Mutating a minibinder against a Photobacterium NUDIX domain protein

The target is a NUDIX domain protein from Photobacterium: MHLHSTVRGLVIRDHAILLTRVKGDDKTFLPGGHIEPGESASITVVRELQEEANLSVKVERLLGAVENGWTDNKGINTELCLLFLLSVNMDKSEKIDVIESQEPHIEYFWVTQEELSAANLYPIALRNWLINTQLNITLAEPAFWGTDL

The starting binder is: SDEKVERLKAKMKFLLKIMRQANEEDGDGEQNPWQPEQWLAILIAMYKDSFPDADDEEAKEFIQKTYIEVLSS

Predicted complex (target, then binder):
Amino acid sequence: MHLHSTVRGLVIRDHAILLTRVKGDDKTFLPGGHIEPGESASITVVRELQEEANLSVKVERLLGAVENGWTDNKGINTELCLLFLLSVNMDKSEKIDVIESQEPHIEYFWVTQEELSAANLYPIALRNWLINTQLNITLAEPAFWGTDL
Amino acid sequence: SDEKVERLKAKMKFLLKIMRQANEEDGDGEQNPWQPEQWLAILIAMYKDSFPDADDEEAKEFIQKTYIEVLSS
């Protein structure tokens, strides 16, 4: 079993959720990236949003974890993704309605909770959790675990 | 099976190492996003996903033994 660690963030604004997609692909994801050696997940997600979306964020809380996977010529691969609630630092991110991707092959866009299925958000466990969650997530909400395996 | 247990332990150790590093970097303050109750809830749910008939005490015992292994490595 080959283990991969990632971190992604939930950014909510005006009842919309920020998603990312490789241009031309049909699946969408929360923004984030792979956790680098020697870098914590919270630092990774802040750095990735700044580098890839030019978005200054703060980590508010751990939401949970979600598992996904694939099988290739090297065997079973498991991705363990940590999920954070993020807030935008308004002093540093004044124009966030349209996200200008810093990567030419990546796009960002806002969807409402009702649009999550049509946007084809993955992992499906995360999609289902977000569809059934009140978006005014508070610190009192329990962290979740989900798996697409 | 023993293989299922070893795969779960490997995944759990992996998460525990990531969570431990976050605590070392982010501290134990009130605004630390890595609250122990949230970690435990995630790991219990992960265990019960693999062993649906288990209760919380079985999960906690497994998590404690796994965490001791992480601390010893």

All structures and binding effects described here are inferred by computation, and none has been measured.

Round 1 tests D26L in the binder's first helix, and predicted affinity falls. Asp26 hydrogen bonds to target Ser42, whereas leucine has no polar group on its side chain and finds no lasting partner. Losing that bond is the likely cost. The starting design remains the parent, the best design so far and the one on which the next mutation is made.

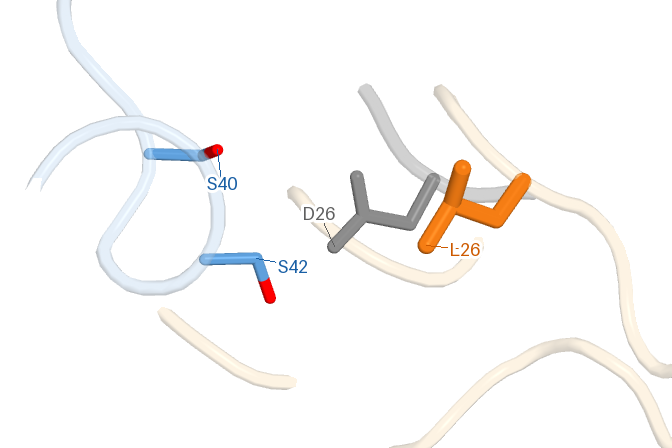
D26L beside target Ser40 and Ser42, with the old side chain in gray, the new one in orange and target residues in blue. Only one of the repeated predictions is pictured each time, with dashes for its possible hydrogen bonds; the text follows the consensus of the predictions, so the two can differ.

In round 2, Q21L, also in the first helix, comes out behind in the prediction. Gln21 lightly brushes target Gly38, Glu39 and Ser40, while leucine only grazes Glu39. This polar loop probably offers little to a hydrocarbon side chain.

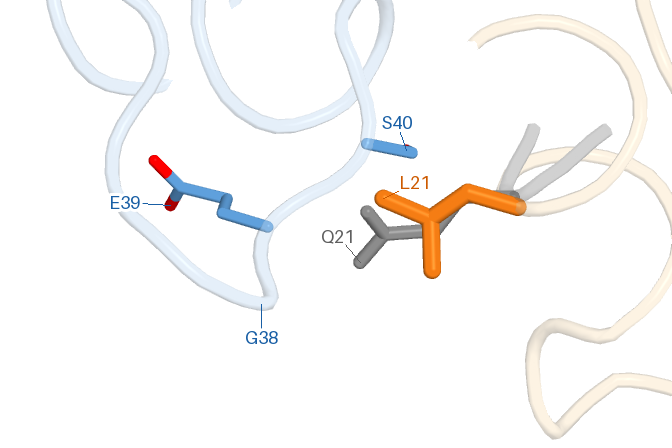
Q21L near target Gly38, Glu39 and Ser40.

Round 3 makes D49N in the second helix, which is predicted to be severely damaging. Both aspartate and asparagine rest against target Trp145, so the direct contact does not explain the drop. Since the two are nearly the same shape, the negative charge may be what matters.

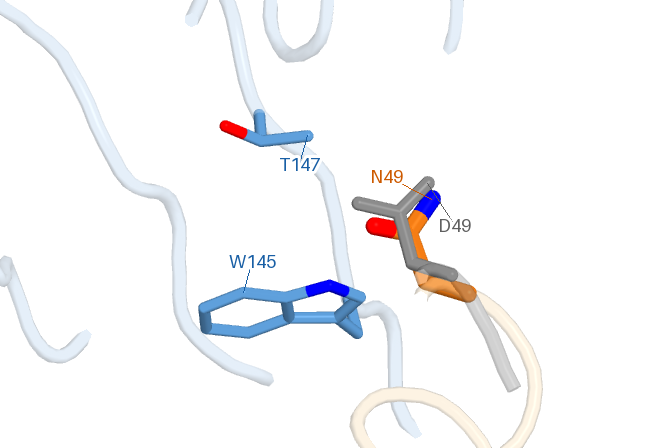
D49N with target Trp145 and Thr147.

F14N, in round 4, is predicted to be tolerated, leaving the design about level with the parent. From the first helix, Phe14 lies against target Leu3, His4 and Ser5; asparagine gives these up and only skims target Leu80. New contacts elsewhere, including binder Leu15 and Ile18 against target Leu82, may compensate. With no clear gain, Phe14 stays.

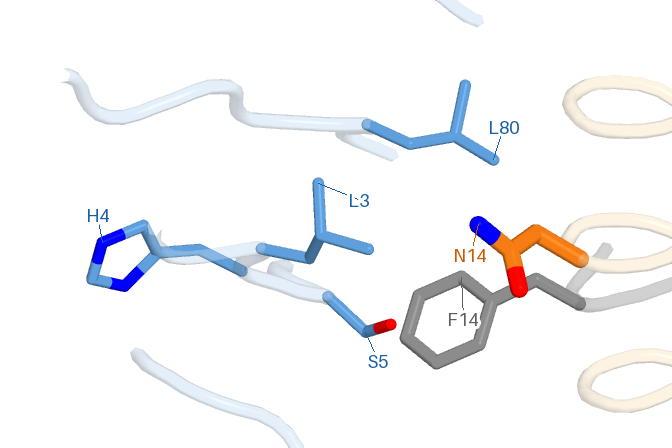
F14N with target Leu3, His4, Ser5 and Leu80.

Round 5 brings K11G, and predicted affinity falls sharply. Lys11, in the first helix, forms a salt bridge with target Glu67 and leans on target Met1 and Leu80. With glycine, the binder can no longer be placed on the target with confidence. Removing the side chain takes away charge and packing together, so either could be responsible.

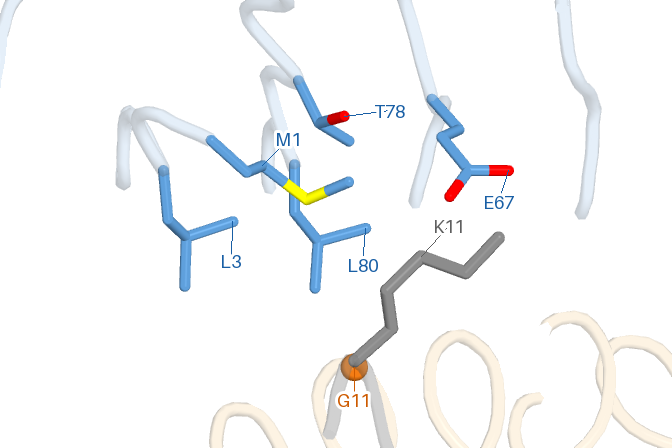
K11G with target Met1, Leu3, Glu67, Thr78 and Leu80.

In round 6, M46K is predicted to destabilize the complex greatly. Met46, in the second helix, sits against target Trp145. Lysine keeps that contact and even adds a salt bridge to target Glu67. One reading is that it competes with binder Lys11 for the same acid, or pays heavily to shed its water. An extra salt bridge need not be a net gain.

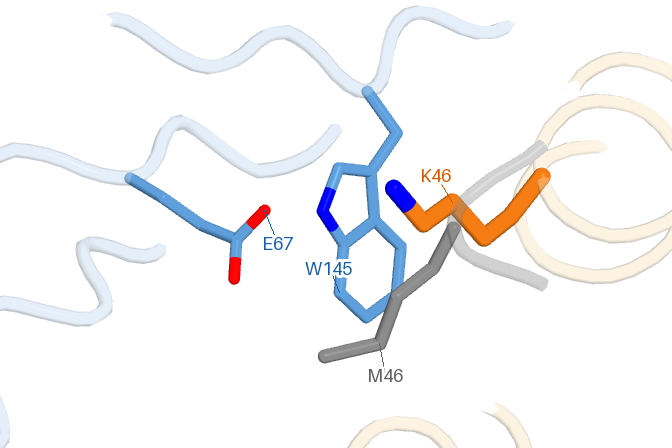
M46K with target Glu67 and Trp145.

Round 7 tries Q21K, which comes out ahead in the prediction and becomes the parent. Where glutamine only brushed the target loop, lysine settles against Gly38. Its positive charge may also suit the neighboring target Glu39, although no salt bridge is modelled. That would fit the poorer showing of uncharged leucine at this position.

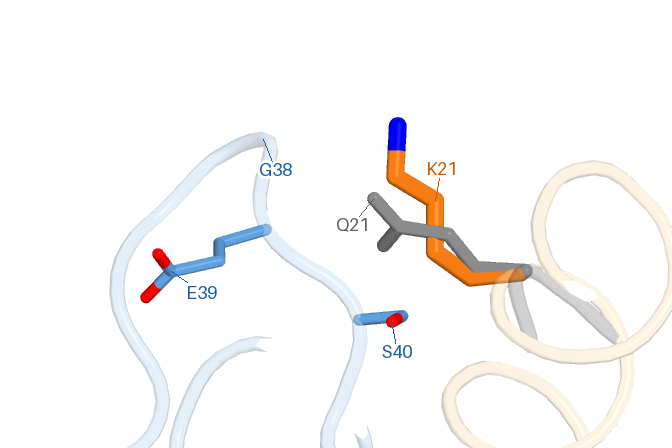
Q21K near target Gly38, Glu39 and Ser40.

With W39F in round 8, predicted affinity is essentially unchanged. Trp39, in the second helix, hardly reaches target Leu62. Phenylalanine makes fuller contact, and binder Gln38 gains a hydrogen bond to the Leu62 backbone, but binder Trp34 loses touch with target Ala41. These shifts may cancel, and the mutation is not kept.

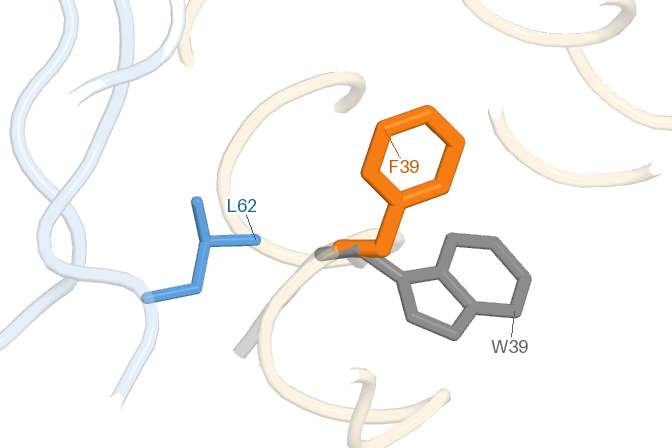
W39F beside target Leu62.

The round 9 variant, Q35L, is expected to be a weaker binder. Position 35 lies in the loop between the binder's helices, and neither side chain holds a steady contact with the target. The effect is presumably indirect, perhaps through the shape of the loop, which also carries the interface residues Pro33 and Trp34.

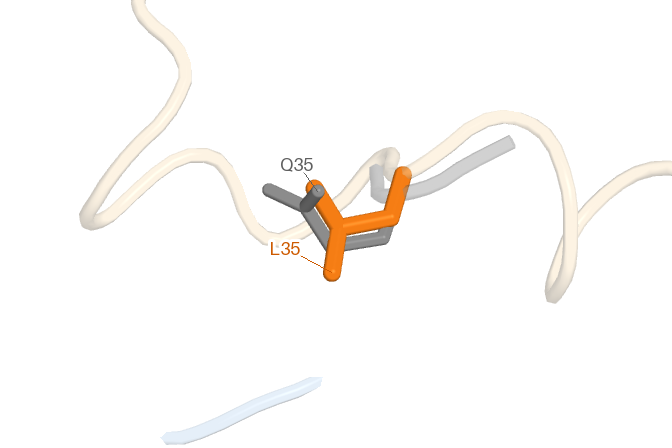
Q35L, with no target residue close enough to be drawn.

Round 10 tests K11M, and it comes out far behind in the prediction, with no reliable bound arrangement. Methionine offers much of lysine's length and greasy surface but cannot form the salt bridge with target Glu67. Taken with the glycine result, this points to the positive charge as the essential feature of Lys11.

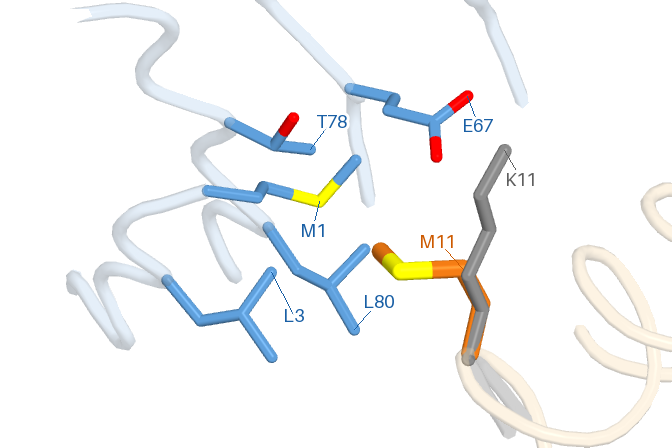
K11M with target Met1, Leu3, Glu67, Thr78 and Leu80.

In round 11, R7L is predicted to be damaging. Arg7, early in the first helix, only grazes target Met1, and leucine actually fits against it more closely. The contacts therefore leave the loss unexplained, though arginine's charge or its ease in water may be useful here.

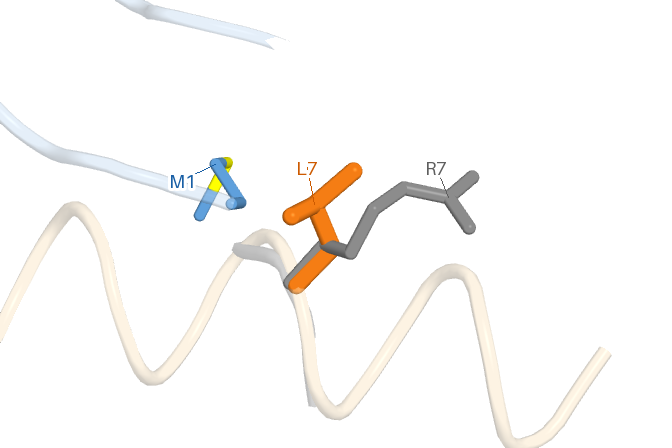
R7L beside target Met1.

Predicted affinity falls with E25F in round 12. Glu25, late in the first helix, hydrogen bonds to both the side chain and the backbone of target Ser40. Phenylalanine lies against target Gly38 and Ser40 but can make neither bond. As at position 26, a hydrophobic group seems a poor substitute for a polar one along this stretch.

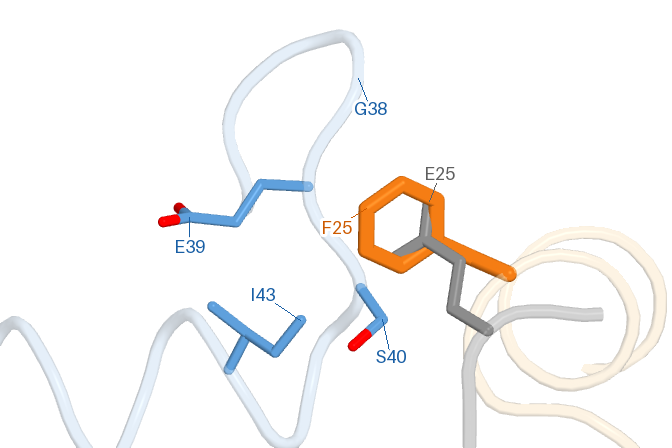
E25F with target Gly38, Glu39, Ser40 and Ile43.

Round 13 makes R7Y, and the result is expected to be a much weaker binder. Tyrosine contacts target Met1 more fully than arginine does and hydrogen bonds to target Glu67, while binder Lys11 loses its contact with Met1. Both replacements of Arg7 remove a positive charge; tyrosine may do further harm by intruding on the Lys11 salt bridge.

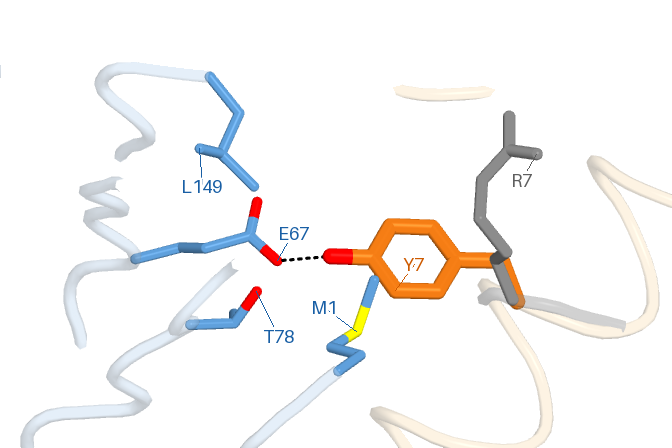
R7Y with target Met1, Glu67, Thr78 and Leu149.

M46F, in round 14, is predicted to destabilize the complex severely, and no trustworthy placement of the binder emerges. A rigid ring may not fit where flexible methionine meets target Trp145. Together with the lysine result, this suggests a site that accepts neither extra bulk nor positive charge.

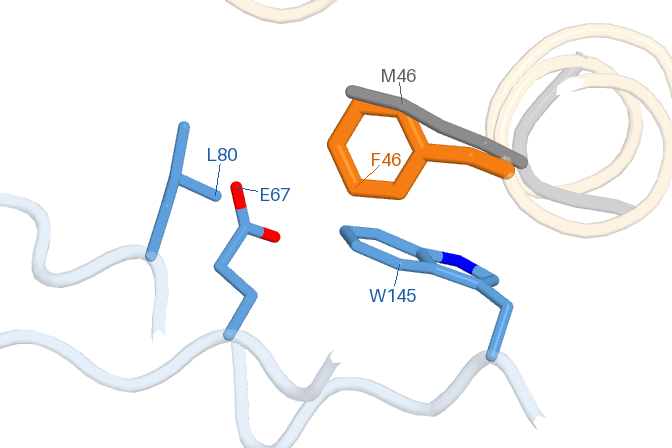
M46F laid onto the parent's pose, with target Glu67, Leu80 and Trp145.

In round 15, predicted affinity rises with A22G, which joins Q21K in the parent. Alanine and glycine alike only skim target Ser40, but contacts change around them. Binder Asp26 gains a hydrogen bond to Ser40, Gln38 gains one to the backbone of target Leu62, and Ile18 meets target Leu82, while Lys11, Phe14 and Leu15 each lose a contact. Removing the methyl group may let the first helix settle differently, enough to outweigh glycine's usual cost to helix stability.

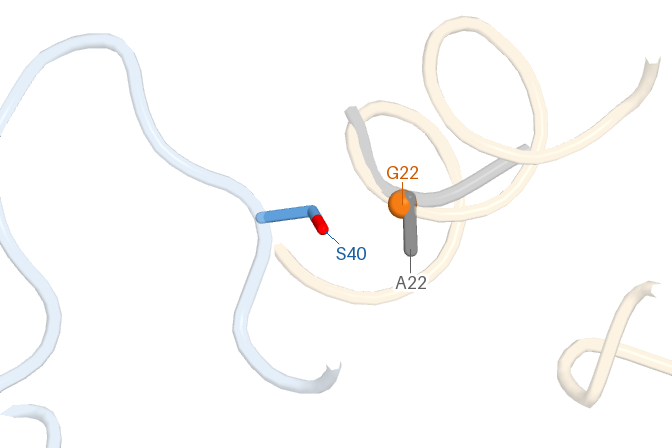
A22G beside target Ser40.

Round 16 places A41E in the second helix, where it is predicted to be tolerated without clear benefit. Ala41 scarcely meets target Ala143, whereas glutamate hydrogen bonds to its backbone. The bond may only just repay the cost of drawing a charged group out of water. The parent keeps alanine.

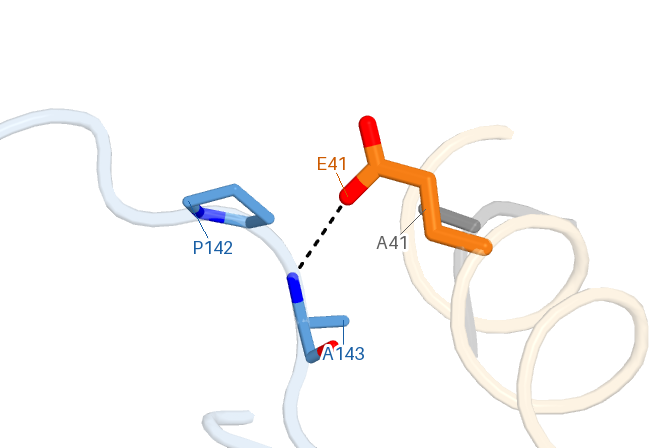
A41E with target Pro142 and Ala143.

A45G, in round 17, is predicted to be advantageous and is carried forward. Ala45, in the second helix, lightly touches target Ala143 and Trp145, and glycine keeps only a faint contact with Trp145. In the first helix, Lys11, Phe14 and Leu15 regain target Met1, His4 and Leu80, respectively. Meanwhile binder Ile18 leaves target Leu82, and Asp49 loses a hydrogen bond to Trp145. The benefit plausibly comes from a small reseating of the whole binder.

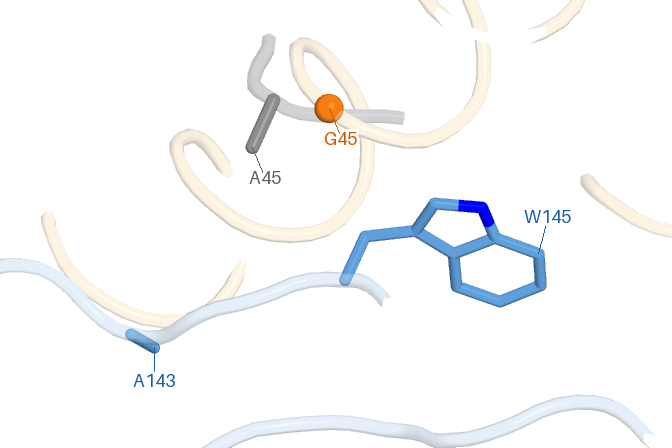
A45G with target Ala143 and Trp145.

Round 18 tries A41D, which comes out behind the new parent in the prediction. Aspartate presses against target Pro142 and Ala143, which alanine only brushed, and hydrogen bonds to the Ala143 backbone. However, the three first-helix contacts just regained are lost. The shorter acid may be harder to accommodate than glutamate, although the two were tested on different parents.

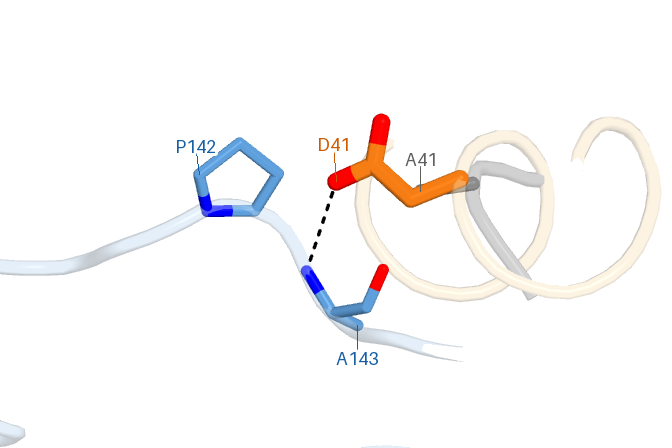
A41D with target Pro142 and Ala143.

In round 19, L16M lowers predicted affinity. Neither side chain at this first-helix position has a lasting contact with the target. Its neighbor Leu15 moves from target Leu80 to Leu82, and Lys11 loses target Met1, so a change within the binder may be passed on to the interface.

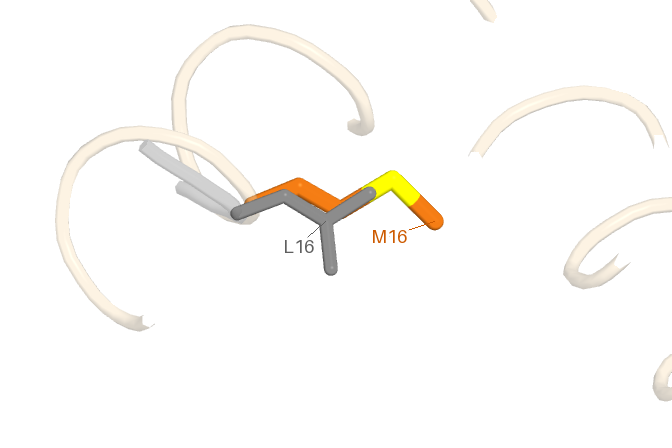
L16M, with no target residue near enough to be shown.

The best design overall is Q21K+A22G+A45G, which is expected to be a far stronger binder than the starting design: SDEKVERLKAKMKFLLKIMRKGNEEDGDGEQNPWQPEQWLAILIGMYKDSFPDADDEEAKEFIQKTYIEVLSS

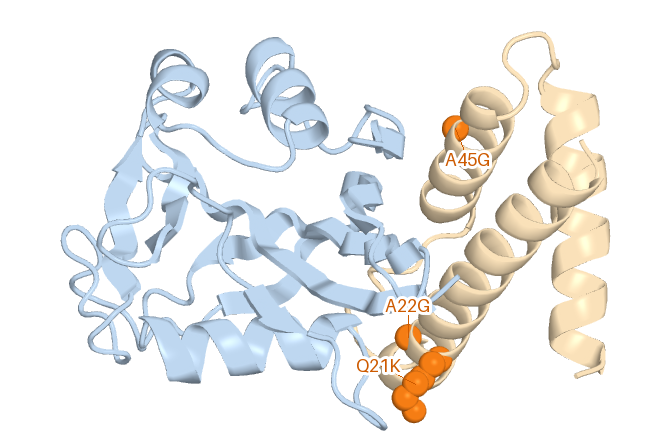
The whole final complex, with the target in pale blue, the binder in pale orange and the side chains that differ from the start as orange spheres.

Against this target, the predictions favor a binder with a positive charge at position 11 to pair with target Glu67, and with flexible, uncharged Met46 and acidic Asp49 against target Trp145. Every replacement tried at these three positions carries a large predicted penalty. Along the target stretch from Gly38 to Ser42, they favor polar side chains: lysine at binder position 21, glutamate at 25 and aspartate at 26. Binder Pro33, Trp34 and Ile42 cover a largely hydrophobic surface that includes target Val59, Leu62, Leu82 and Phe84, although no mutation tests them. Phe14 also lies in the interface, but can give way to asparagine.

At binder positions 22 and 45, where the helices pass close to the target, the predictions prefer glycine to alanine. They argue against hydrophobic replacements at 21, 25 and 26, against new side chains that reach for target Glu67 alongside Lys11, and against aspartate at 41. They also favor keeping Arg7, Leu16 and Gln35, even though these binder residues make little or no contact with the target.